# Designing a minibinder for a PIN domain-containing protein

The target is a PIN domain-containing protein from Oceanospirillales.

Target sequence: MSGSYLLDTNVFINAIRHQLQLPAAHYVYSVITELELLGFPGLASEEEHAIQMVLGQLTRVDLDPQVRAETIRVRRSSHMKLPDSIICASALVTAATLVTDDARLAQKYVGDVISLDALLNRD

Starting binder sequence: QPPGSIPFYEVLFPDFSREETKELYKEVEEAEEEEEENDDDDDDDDDDSDAENRRWWRIFLRVMRLYRERKRQ

In silico complex, binder last:
């Protein structure tokens, strides 16, 4: 099982904002992140295409039955908002390390979690 | 080819160097500050982090539009 990393939405935005180069690894993202980035009001089709090209370098974790079941378990065991619970469930189902700078999410997540800075300093 | 590091900016801004892209961000950020549609408004509609995410995403989209205008010269 290779070390996969799931980027939450804030980490994705910060990686773009700061022009970061992520280390070589397998990266996944939740359908929630896709919806948040593409659901921005006034998005032009050229912008959508560019964002989709970036996302195409990663692997999307869909809301299939396994992720839905895990989301239900996470919500029952934590006081997370629904989008966060889907992100956490996506990370659990894919056995990915969650990458987030949201300390509250990091405290509530029961699997492996690191900050963006820790990801960037990984060897 | 094996997956290497992922430099998102090369996918988004292939005709510009990293420094040229930084200049675009500076230009847009200064323009956003002058227009005073700033997010100092306190905020908290739902969650401070969501508002900041939306602000930076708006800035990024504006940068992409500026990039498209300048690369077509």
């Amino acid at each position: 099982m290779s070390g996969s990393y799931l980027l939450d939405t804030n980490v994705f935005i910060n990686a773009i904002r700061h022009q970061l180069q992520l280390p070589a690894a397998h990266y996944v993202y939740s359908v929630i992140t896709e919806l948040e980035l593409l659901g921005f009001p006034g998005l032009a089709s050229e912008e959508e295409h560019a964002i989709q090209m970036v996302l195409g370098q990663l692997t999307r974790v869909d809301l299939d039955p396994q992720v839905r079941a895990e989301t239900i378990r996470v919500r029952r065991s934590s006081h997370m908002k629904l989008p966060d619970s889907i992100i956490c469930a996506s990370a659990l189902v894919t056995a990915a390390t969650l990458v987030t700078d949201d300390a509250r999410l990091a405290q509530k997540y029961v699997g492996d979690v690191i900050s963006l800075d820790a990801l960037l300093n990984r060897d | 080819q094996p997956p290497g590091s992922i430099p998102f900016y090369e996918v988004l801004f292939p005709d510009f160097s990293r420094e040229e892209t930084k200049e675009l961000y500076k230009e847009v950020e200064e323009a956003e500050e002058e227009e005073e549609e700033n997010d100092d408004d306190d905020d908290d509609d739902d969650d401070d982090s969501d508002a900041e995410n939306r602000r930076w995403w708006r800035i990024f989209l504006r940068v992409m539009r500026l990039y498209r205008e300048r690369k077509r010269q």

All structures and effects described here are computed by a structural model, and however plausible, remain unverified by experiment.

## Thr21Ser

One would expect the Thr21Ser variant to bind the target about as tightly as the starting design. Either side chain, on the binder's second helix, only grazes target Gln19, so threonine's methyl group seems to contribute little. The starting design stays.

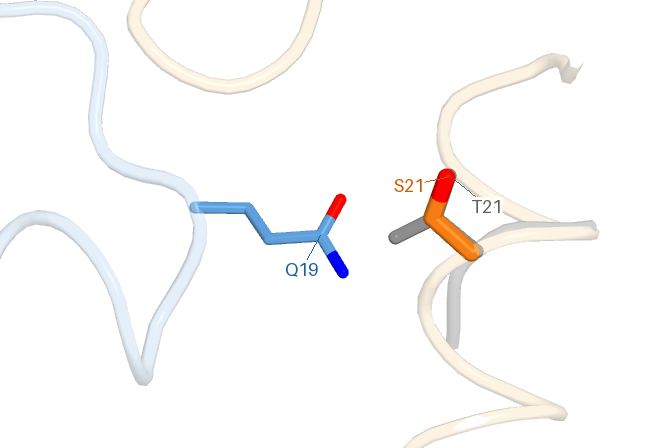
Thr21Ser beside target Gln19, with the old side chain in gray, the new one in orange and target residues in blue. In every panel, a dashed line is a polar contact in that particular model; the text counts only contacts that most of the models share.

## Phe8Glu

Relative to the starting design, Phe8Glu is predicted to make a poorer binder. Phe8, on the first helix, nestles among target Phe12, Ala15, Ile16, Leu22, Val54 and Leu58. With glutamate, the model cannot place the binder reliably, probably because burying a charge in so oily a pocket is costly. Phenylalanine stays.

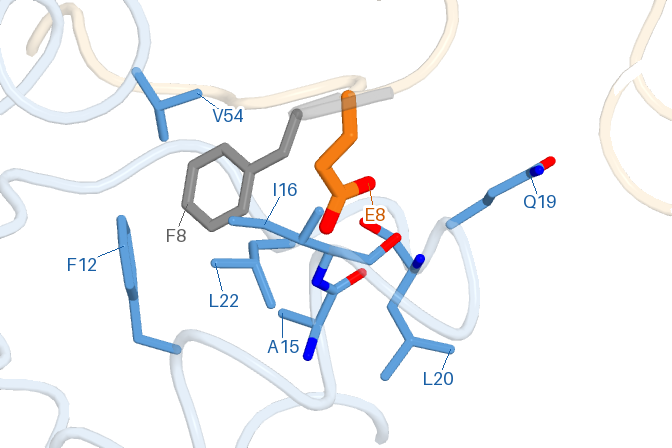
Phe8Glu amid target Phe12, Ala15, Ile16, Leu22 and Val54.

## Met64Asn + Arg65Val

In a word, the forecast for Met64Asn + Arg65Val is worse. On the third helix, Met64 rests against target Glu47, while Arg65 forms a salt bridge with that glutamate and a hydrogen bond to the target's Gly42 backbone. The variant yields no dependable complex. Valine can make neither of arginine's bonds, though either swap could be responsible, and both are dropped.

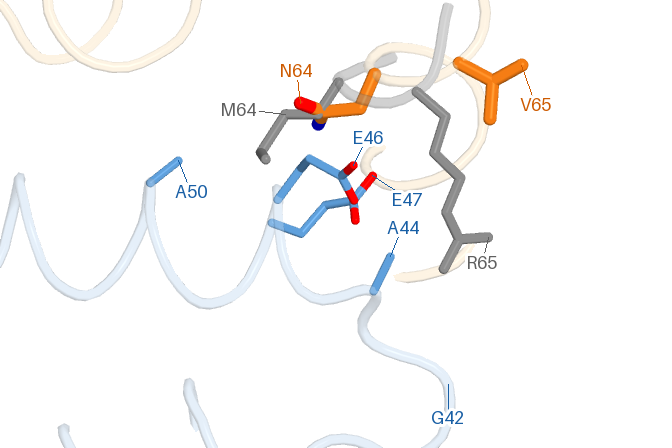
Met64Asn + Arg65Val near target Gly42, Glu46 and Glu47.

## Phe60Ile

Here is the call for Phe60Ile: predicted binding is up. Phenylalanine on the third helix touches target Ile16 and Ile51, whereas isoleucine meets Ile13, Ile16 and Arg17. Elsewhere, binder Tyr25 gains a hydrogen bond to the target's Ile16 backbone, and binder Asp50 a salt bridge with target Lys81. The smaller hydrophobic side chain may let the helices settle more snugly. This becomes the best design so far.

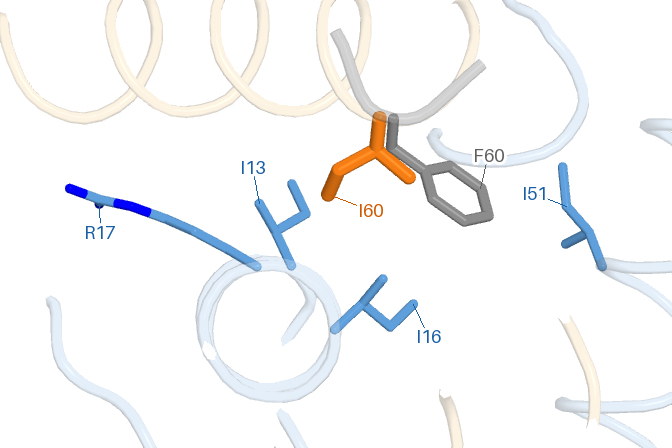
Phe60Ile with target Ile13, Ile16, Arg17 and Ile51.

## Leu61Ile

One would expect the Leu61Ile variant to bind more tightly than the best design so far. Both isomers lie against Phe40 and Leu43 in a target loop, so the contacts do not explain the gain, although shape may matter. Ile61 is carried forward alongside Ile60.

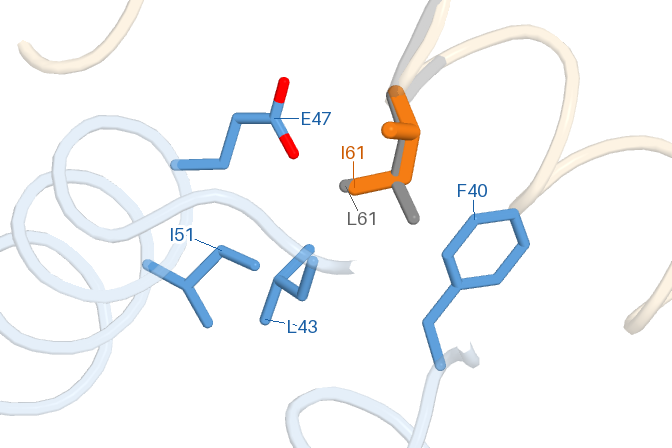
Leu61Ile beside target Phe40 and Leu43.

## Met64Ile

Relative to the best design so far, Met64Ile gives a poorer binder in the model. Isoleucine still touches target Glu47, but binder Arg68 loses its salt bridge to that residue, and binder Arg65 its hydrogen bond to target Gly42. Long, flexible methionine may accommodate these neighbours better than a shorter side chain does. Met64 stays.

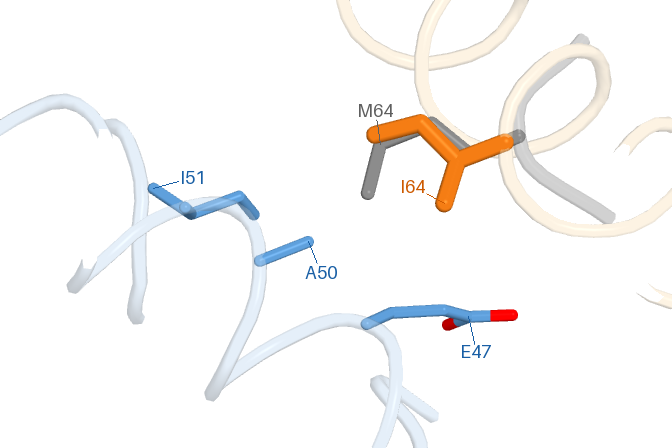
Met64Ile near target Glu47, Ala50 and Ile51.

## Ile6Leu + Tyr9Trp

The one-word prediction for Ile6Leu + Tyr9Trp is worse. In the binder's opening loop, Leu6 keeps contact with target Gln57 but loses Tyr27 and the backbone hydrogen bond with Leu22. On the first helix, Trp9 retains tyrosine's contact with target Gln19 and also reaches Leu20, hydrogen bonding to its backbone. New contacts evidently do not guarantee improvement, and neither swap is kept.

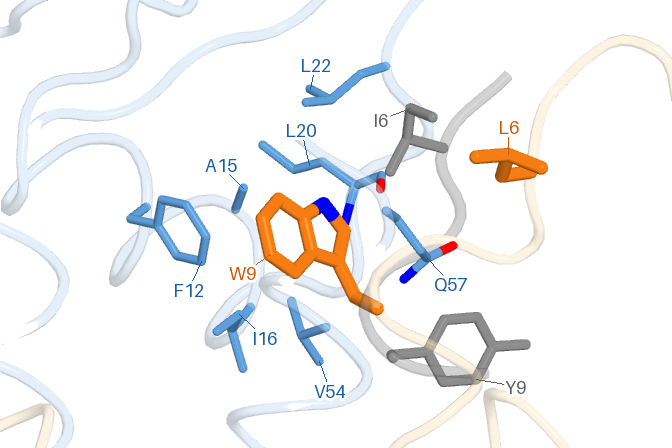
Ile6Leu + Tyr9Trp with target Ile16, Leu20, Leu22 and Gln57.

## Ile60Val + Ile61Ser

The call for Ile60Val + Ile61Ser is that computed binding is sharply down. Val60 holds on to target Ile16 but loses Ile13 and Arg17, while Ser61 keeps target Phe40 but loses Leu43. Shrinking both side chains, and making one polar, probably leaves this hydrophobic surface poorly covered. Both isoleucines stay.

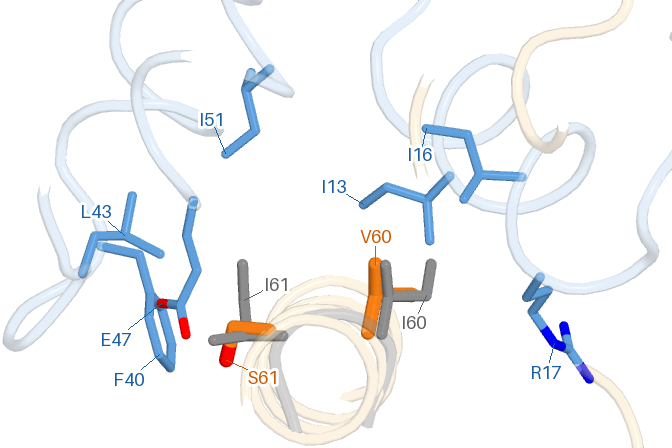
Ile60Val + Ile61Ser facing target Ile13, Ile16, Arg17, Phe40 and Leu43.

## Leu12Met + Thr21Gly

One would expect Leu12Met + Thr21Gly to bind more weakly than the best design so far. On the first helix, methionine meets target Ile16, Ala50 and Val54, just as leucine does. Gly21 only skims target Gln19, which threonine contacts in the current design. Since serine is tolerated there, glycine's tendency to loosen helices is a plausible cause, but methionine may also contribute. The pair is discarded.

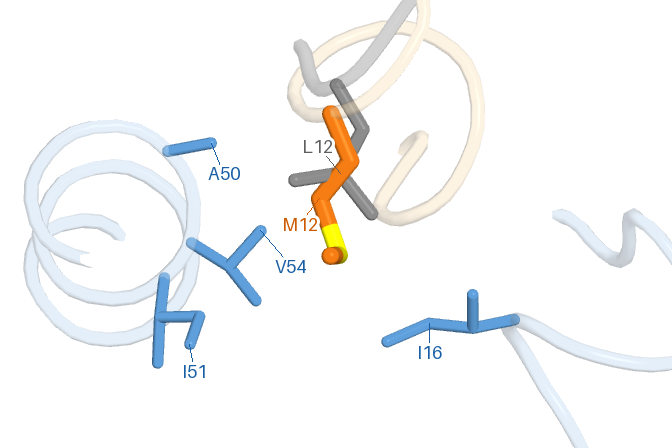
Leu12Met among target Ile16, Ala50 and Val54.

## Val11Ile + Tyr25Leu

Against the best design so far, Val11Ile + Tyr25Leu is predicted to make a poorer binder. Ile11, on the first helix, adds target Gln57 to valine's contacts with Met53 and Val54. Leu25, on the second, brushes target Ile16 and Arg17 as lightly as tyrosine does. These contacts leave the decline unexplained, and neither swap is retained.

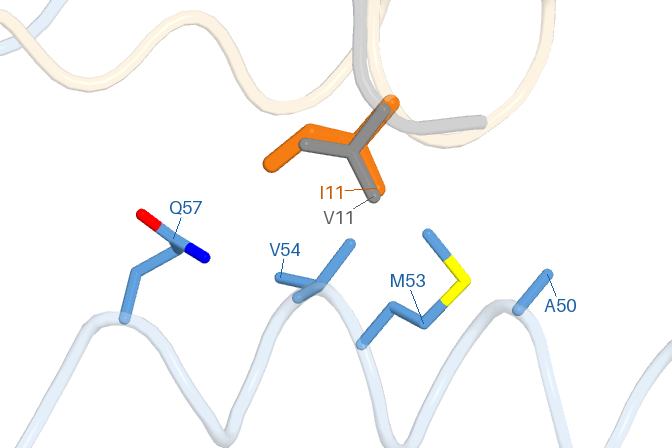
Val11Ile near target Met53, Val54 and Gln57.

## Tyr25Asp

Summed up briefly, the outlook for Tyr25Asp is much worse. Although Tyr25 has only glancing contact with target Ile16 and Arg17 in this design, the model finds no convincing placement with aspartate. Neither aspartate nor leucine offers tyrosine's ring or its long reach to a hydrogen-bonding partner, which may be what this site needs. Tyr25 stays.

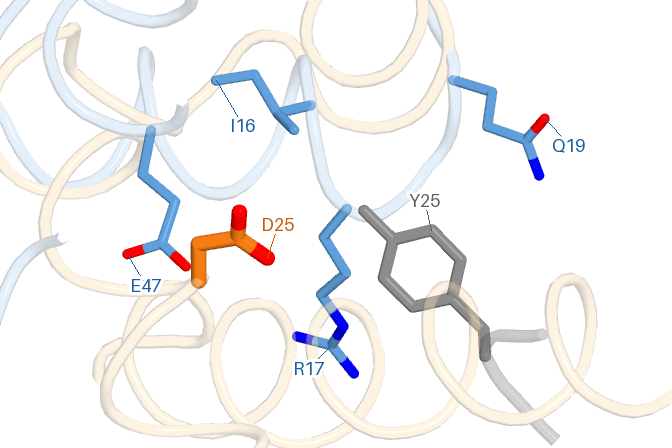
Tyr25Asp laid onto the earlier design's pose, near target Ile16, Arg17 and Gln19.

## Tyr9Phe

Here is the call for Tyr9Phe: modelled binding is down. Both rings lean on target Gln19, and binder Arg68 even gains a salt bridge with target Glu46. Tyrosine's hydroxyl may suit these polar surroundings, but no lost contact accounts for the result. Tyr9 stays.

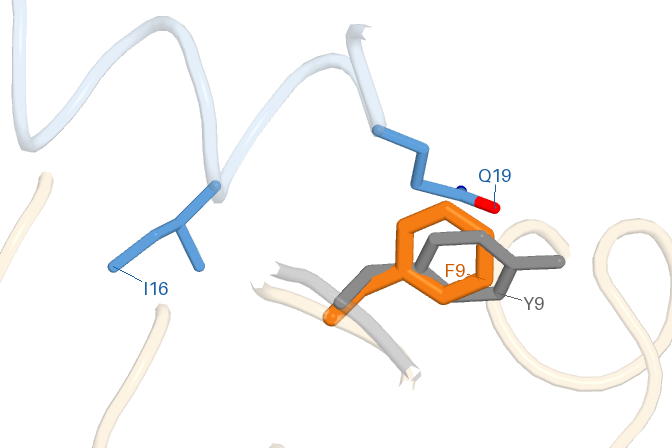
Tyr9Phe beside target Ile16 and Gln19.

## Ile61Asn

One would expect the Ile61Asn variant to hold the target more weakly than the best design so far. Like serine earlier, asparagine touches target Phe40 but misses Leu43. Binder Arg65 also loses its bonds to target Gly42 and Glu47. A hydrophobic side chain here seems both to cover the target's loop and to help position that arginine, so Ile61 remains.

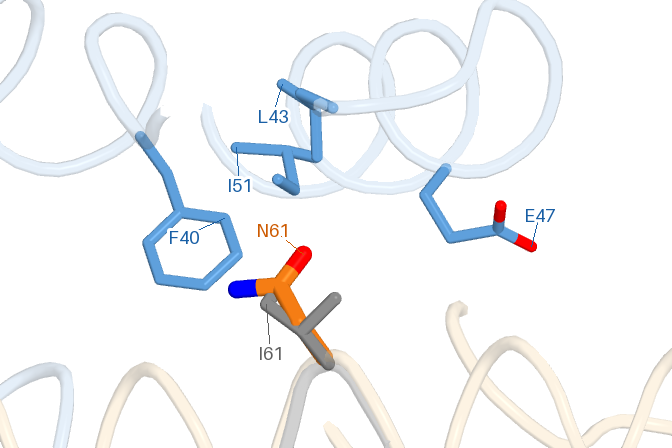
Ile61Asn with target Phe40, Leu43 and Glu47.

## Tyr9Val

Relative to the best design so far, Tyr9Val makes a far poorer binder by prediction. The ring that rests on target Gln19 is gone, and the complex can no longer be modelled with confidence. Since phenylalanine costs less, an aromatic ring appears important, with tyrosine the best fit tried. It is retained.

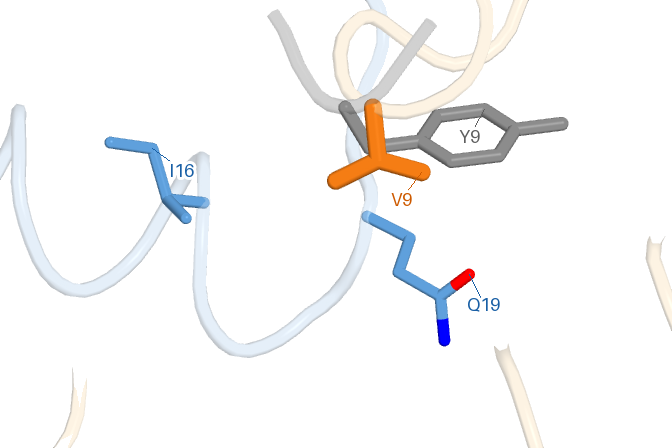
Tyr9Val laid onto the earlier design's pose, near target Ile16 and Gln19.

## Glu10Lys + Ser49Gln

If I had to sum up the prediction for Glu10Lys + Ser49Gln in a word, it would be better. On the first helix, Lys10 gives up glutamate's hydrogen bond to target Gln21 and finds no lasting partner. On the third, Gln49 reaches target Asp102, which the shorter serine hardly meets. Binder Arg18 also gains a hydrogen bond to the target's His18 backbone. Neither swap can be credited alone, and both enter the best design so far.

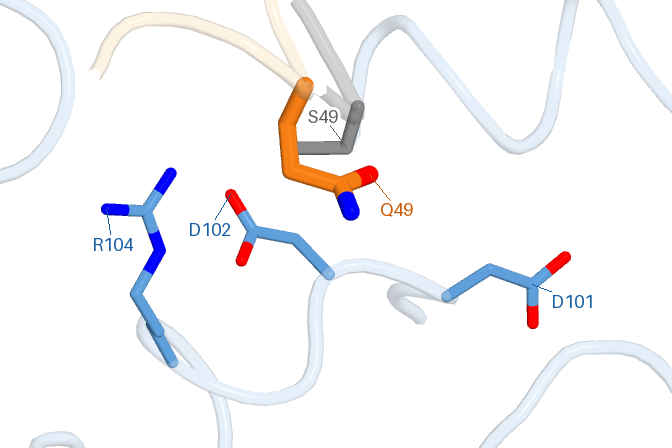
Ser49Gln near target Asp101, Asp102 and Arg104.

## Ile6Leu

The call for Ile6Leu alone is that predicted binding is flat. In the current design, Ile6 makes a backbone hydrogen bond to target Gln57. Leu6 instead pairs its backbone with target Leu22 and touches Tyr27, Gln57 and Leu58. This tolerance hints that Tyr9Trp caused the earlier pair's decline, though the surrounding design has since changed. Ile6 stays.

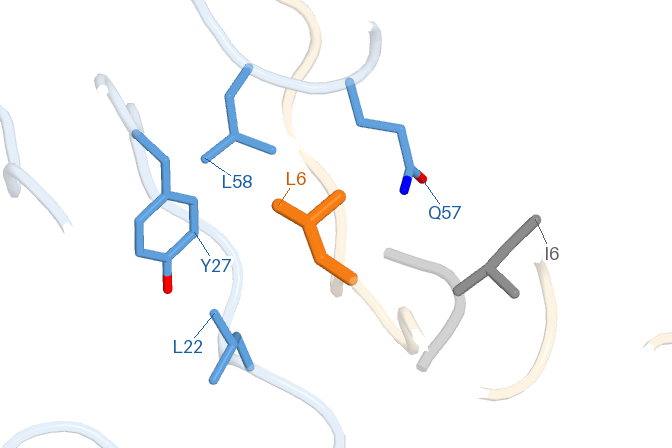
Ile6Leu, with the old binder laid onto the new pose, among target Leu22, Tyr27, Gln57 and Leu58.

## Gln1Glu + Pro2Asn

One would expect Gln1Glu + Pro2Asn to bind about as tightly as the best design so far. Glu1 has a fainter contact with target His26 than glutamine does. Asn2 skirts target Ala24, Ala25, His26 and Gln57, whereas proline has no steady partner. Such light contacts at the chain's tip probably count for little, and the swaps are not adopted.

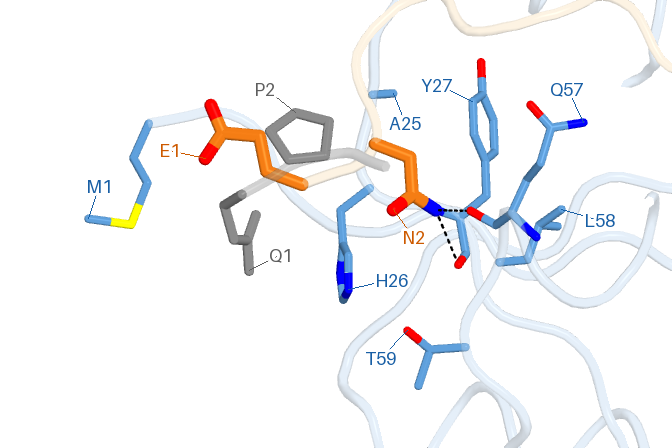
Gln1Glu + Pro2Asn near target Ala25, His26 and Gln57.

## Gln1Tyr

Relative to the best design so far, Gln1Tyr is computed to make an equivalent binder. Tyrosine trades glutamine's contact with target His26 for one with Tyr27 and a backbone hydrogen bond with Ala25. The terminus seems able to rearrange without much consequence, and Gln1 stays.

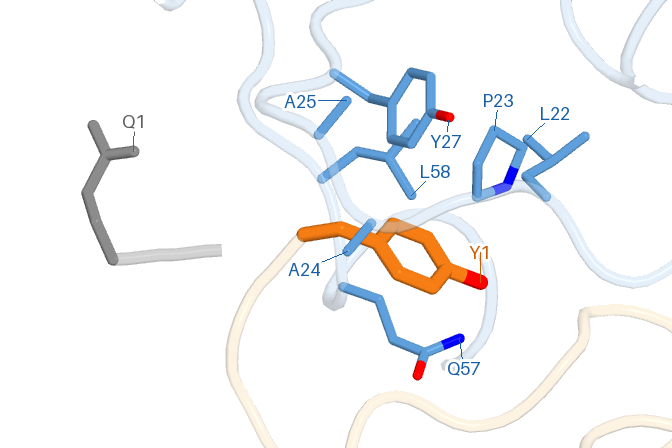
Gln1Tyr, with the old binder laid onto the new pose, near target Ala25 and Tyr27.

## What this target wants from a binder

The best design overall carries Glu10Lys + Ser49Gln + Phe60Ile + Leu61Ile. It is predicted to bind far better than the starting design, and its interface is modelled with confidence.

Final binder sequence: QPPGSIPFYKVLFPDFSREETKELYKEVEEAEEEEEENDDDDDDDDDDQDAENRRWWRIIIRVMRLYRERKRQ

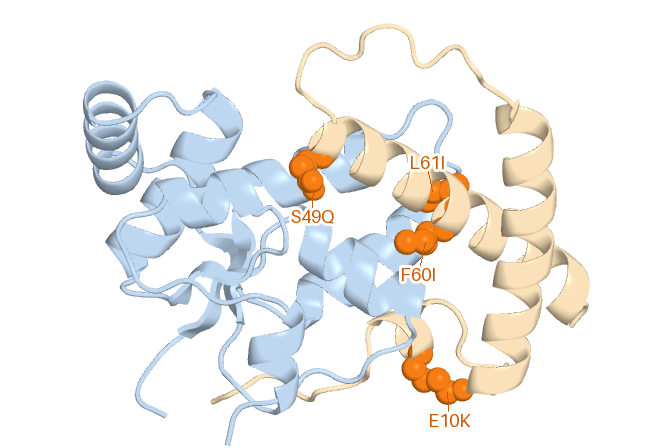
The whole final complex, with the target in pale blue, the binder in pale orange and side chains that differ from the start as orange spheres.

The predictions favor a hydrophobic core. Binder Phe8 fills the pocket around target Phe12 and Leu22, with Val11 and Leu12 beside it. Binder Ile60 covers target Ile13 and Ile16, and Ile61 covers Phe40 and Leu43. Binder Trp57 also contacts this surface extensively, though no variant tests it.

Around that core, they favor tyrosines at binder positions 9 and 25, near target Gln19, and flexible Met64 with positively charged Arg65 and Arg68 facing target Glu47. Lys10 and Gln49 are supported as a pair. Binder positions 1, 2, 6 and 21 tolerate some variation.

They argue against a charge at binder position 8, small polar residues at 61, shorter side chains at 64, and replacing either tyrosine, especially with a small residue.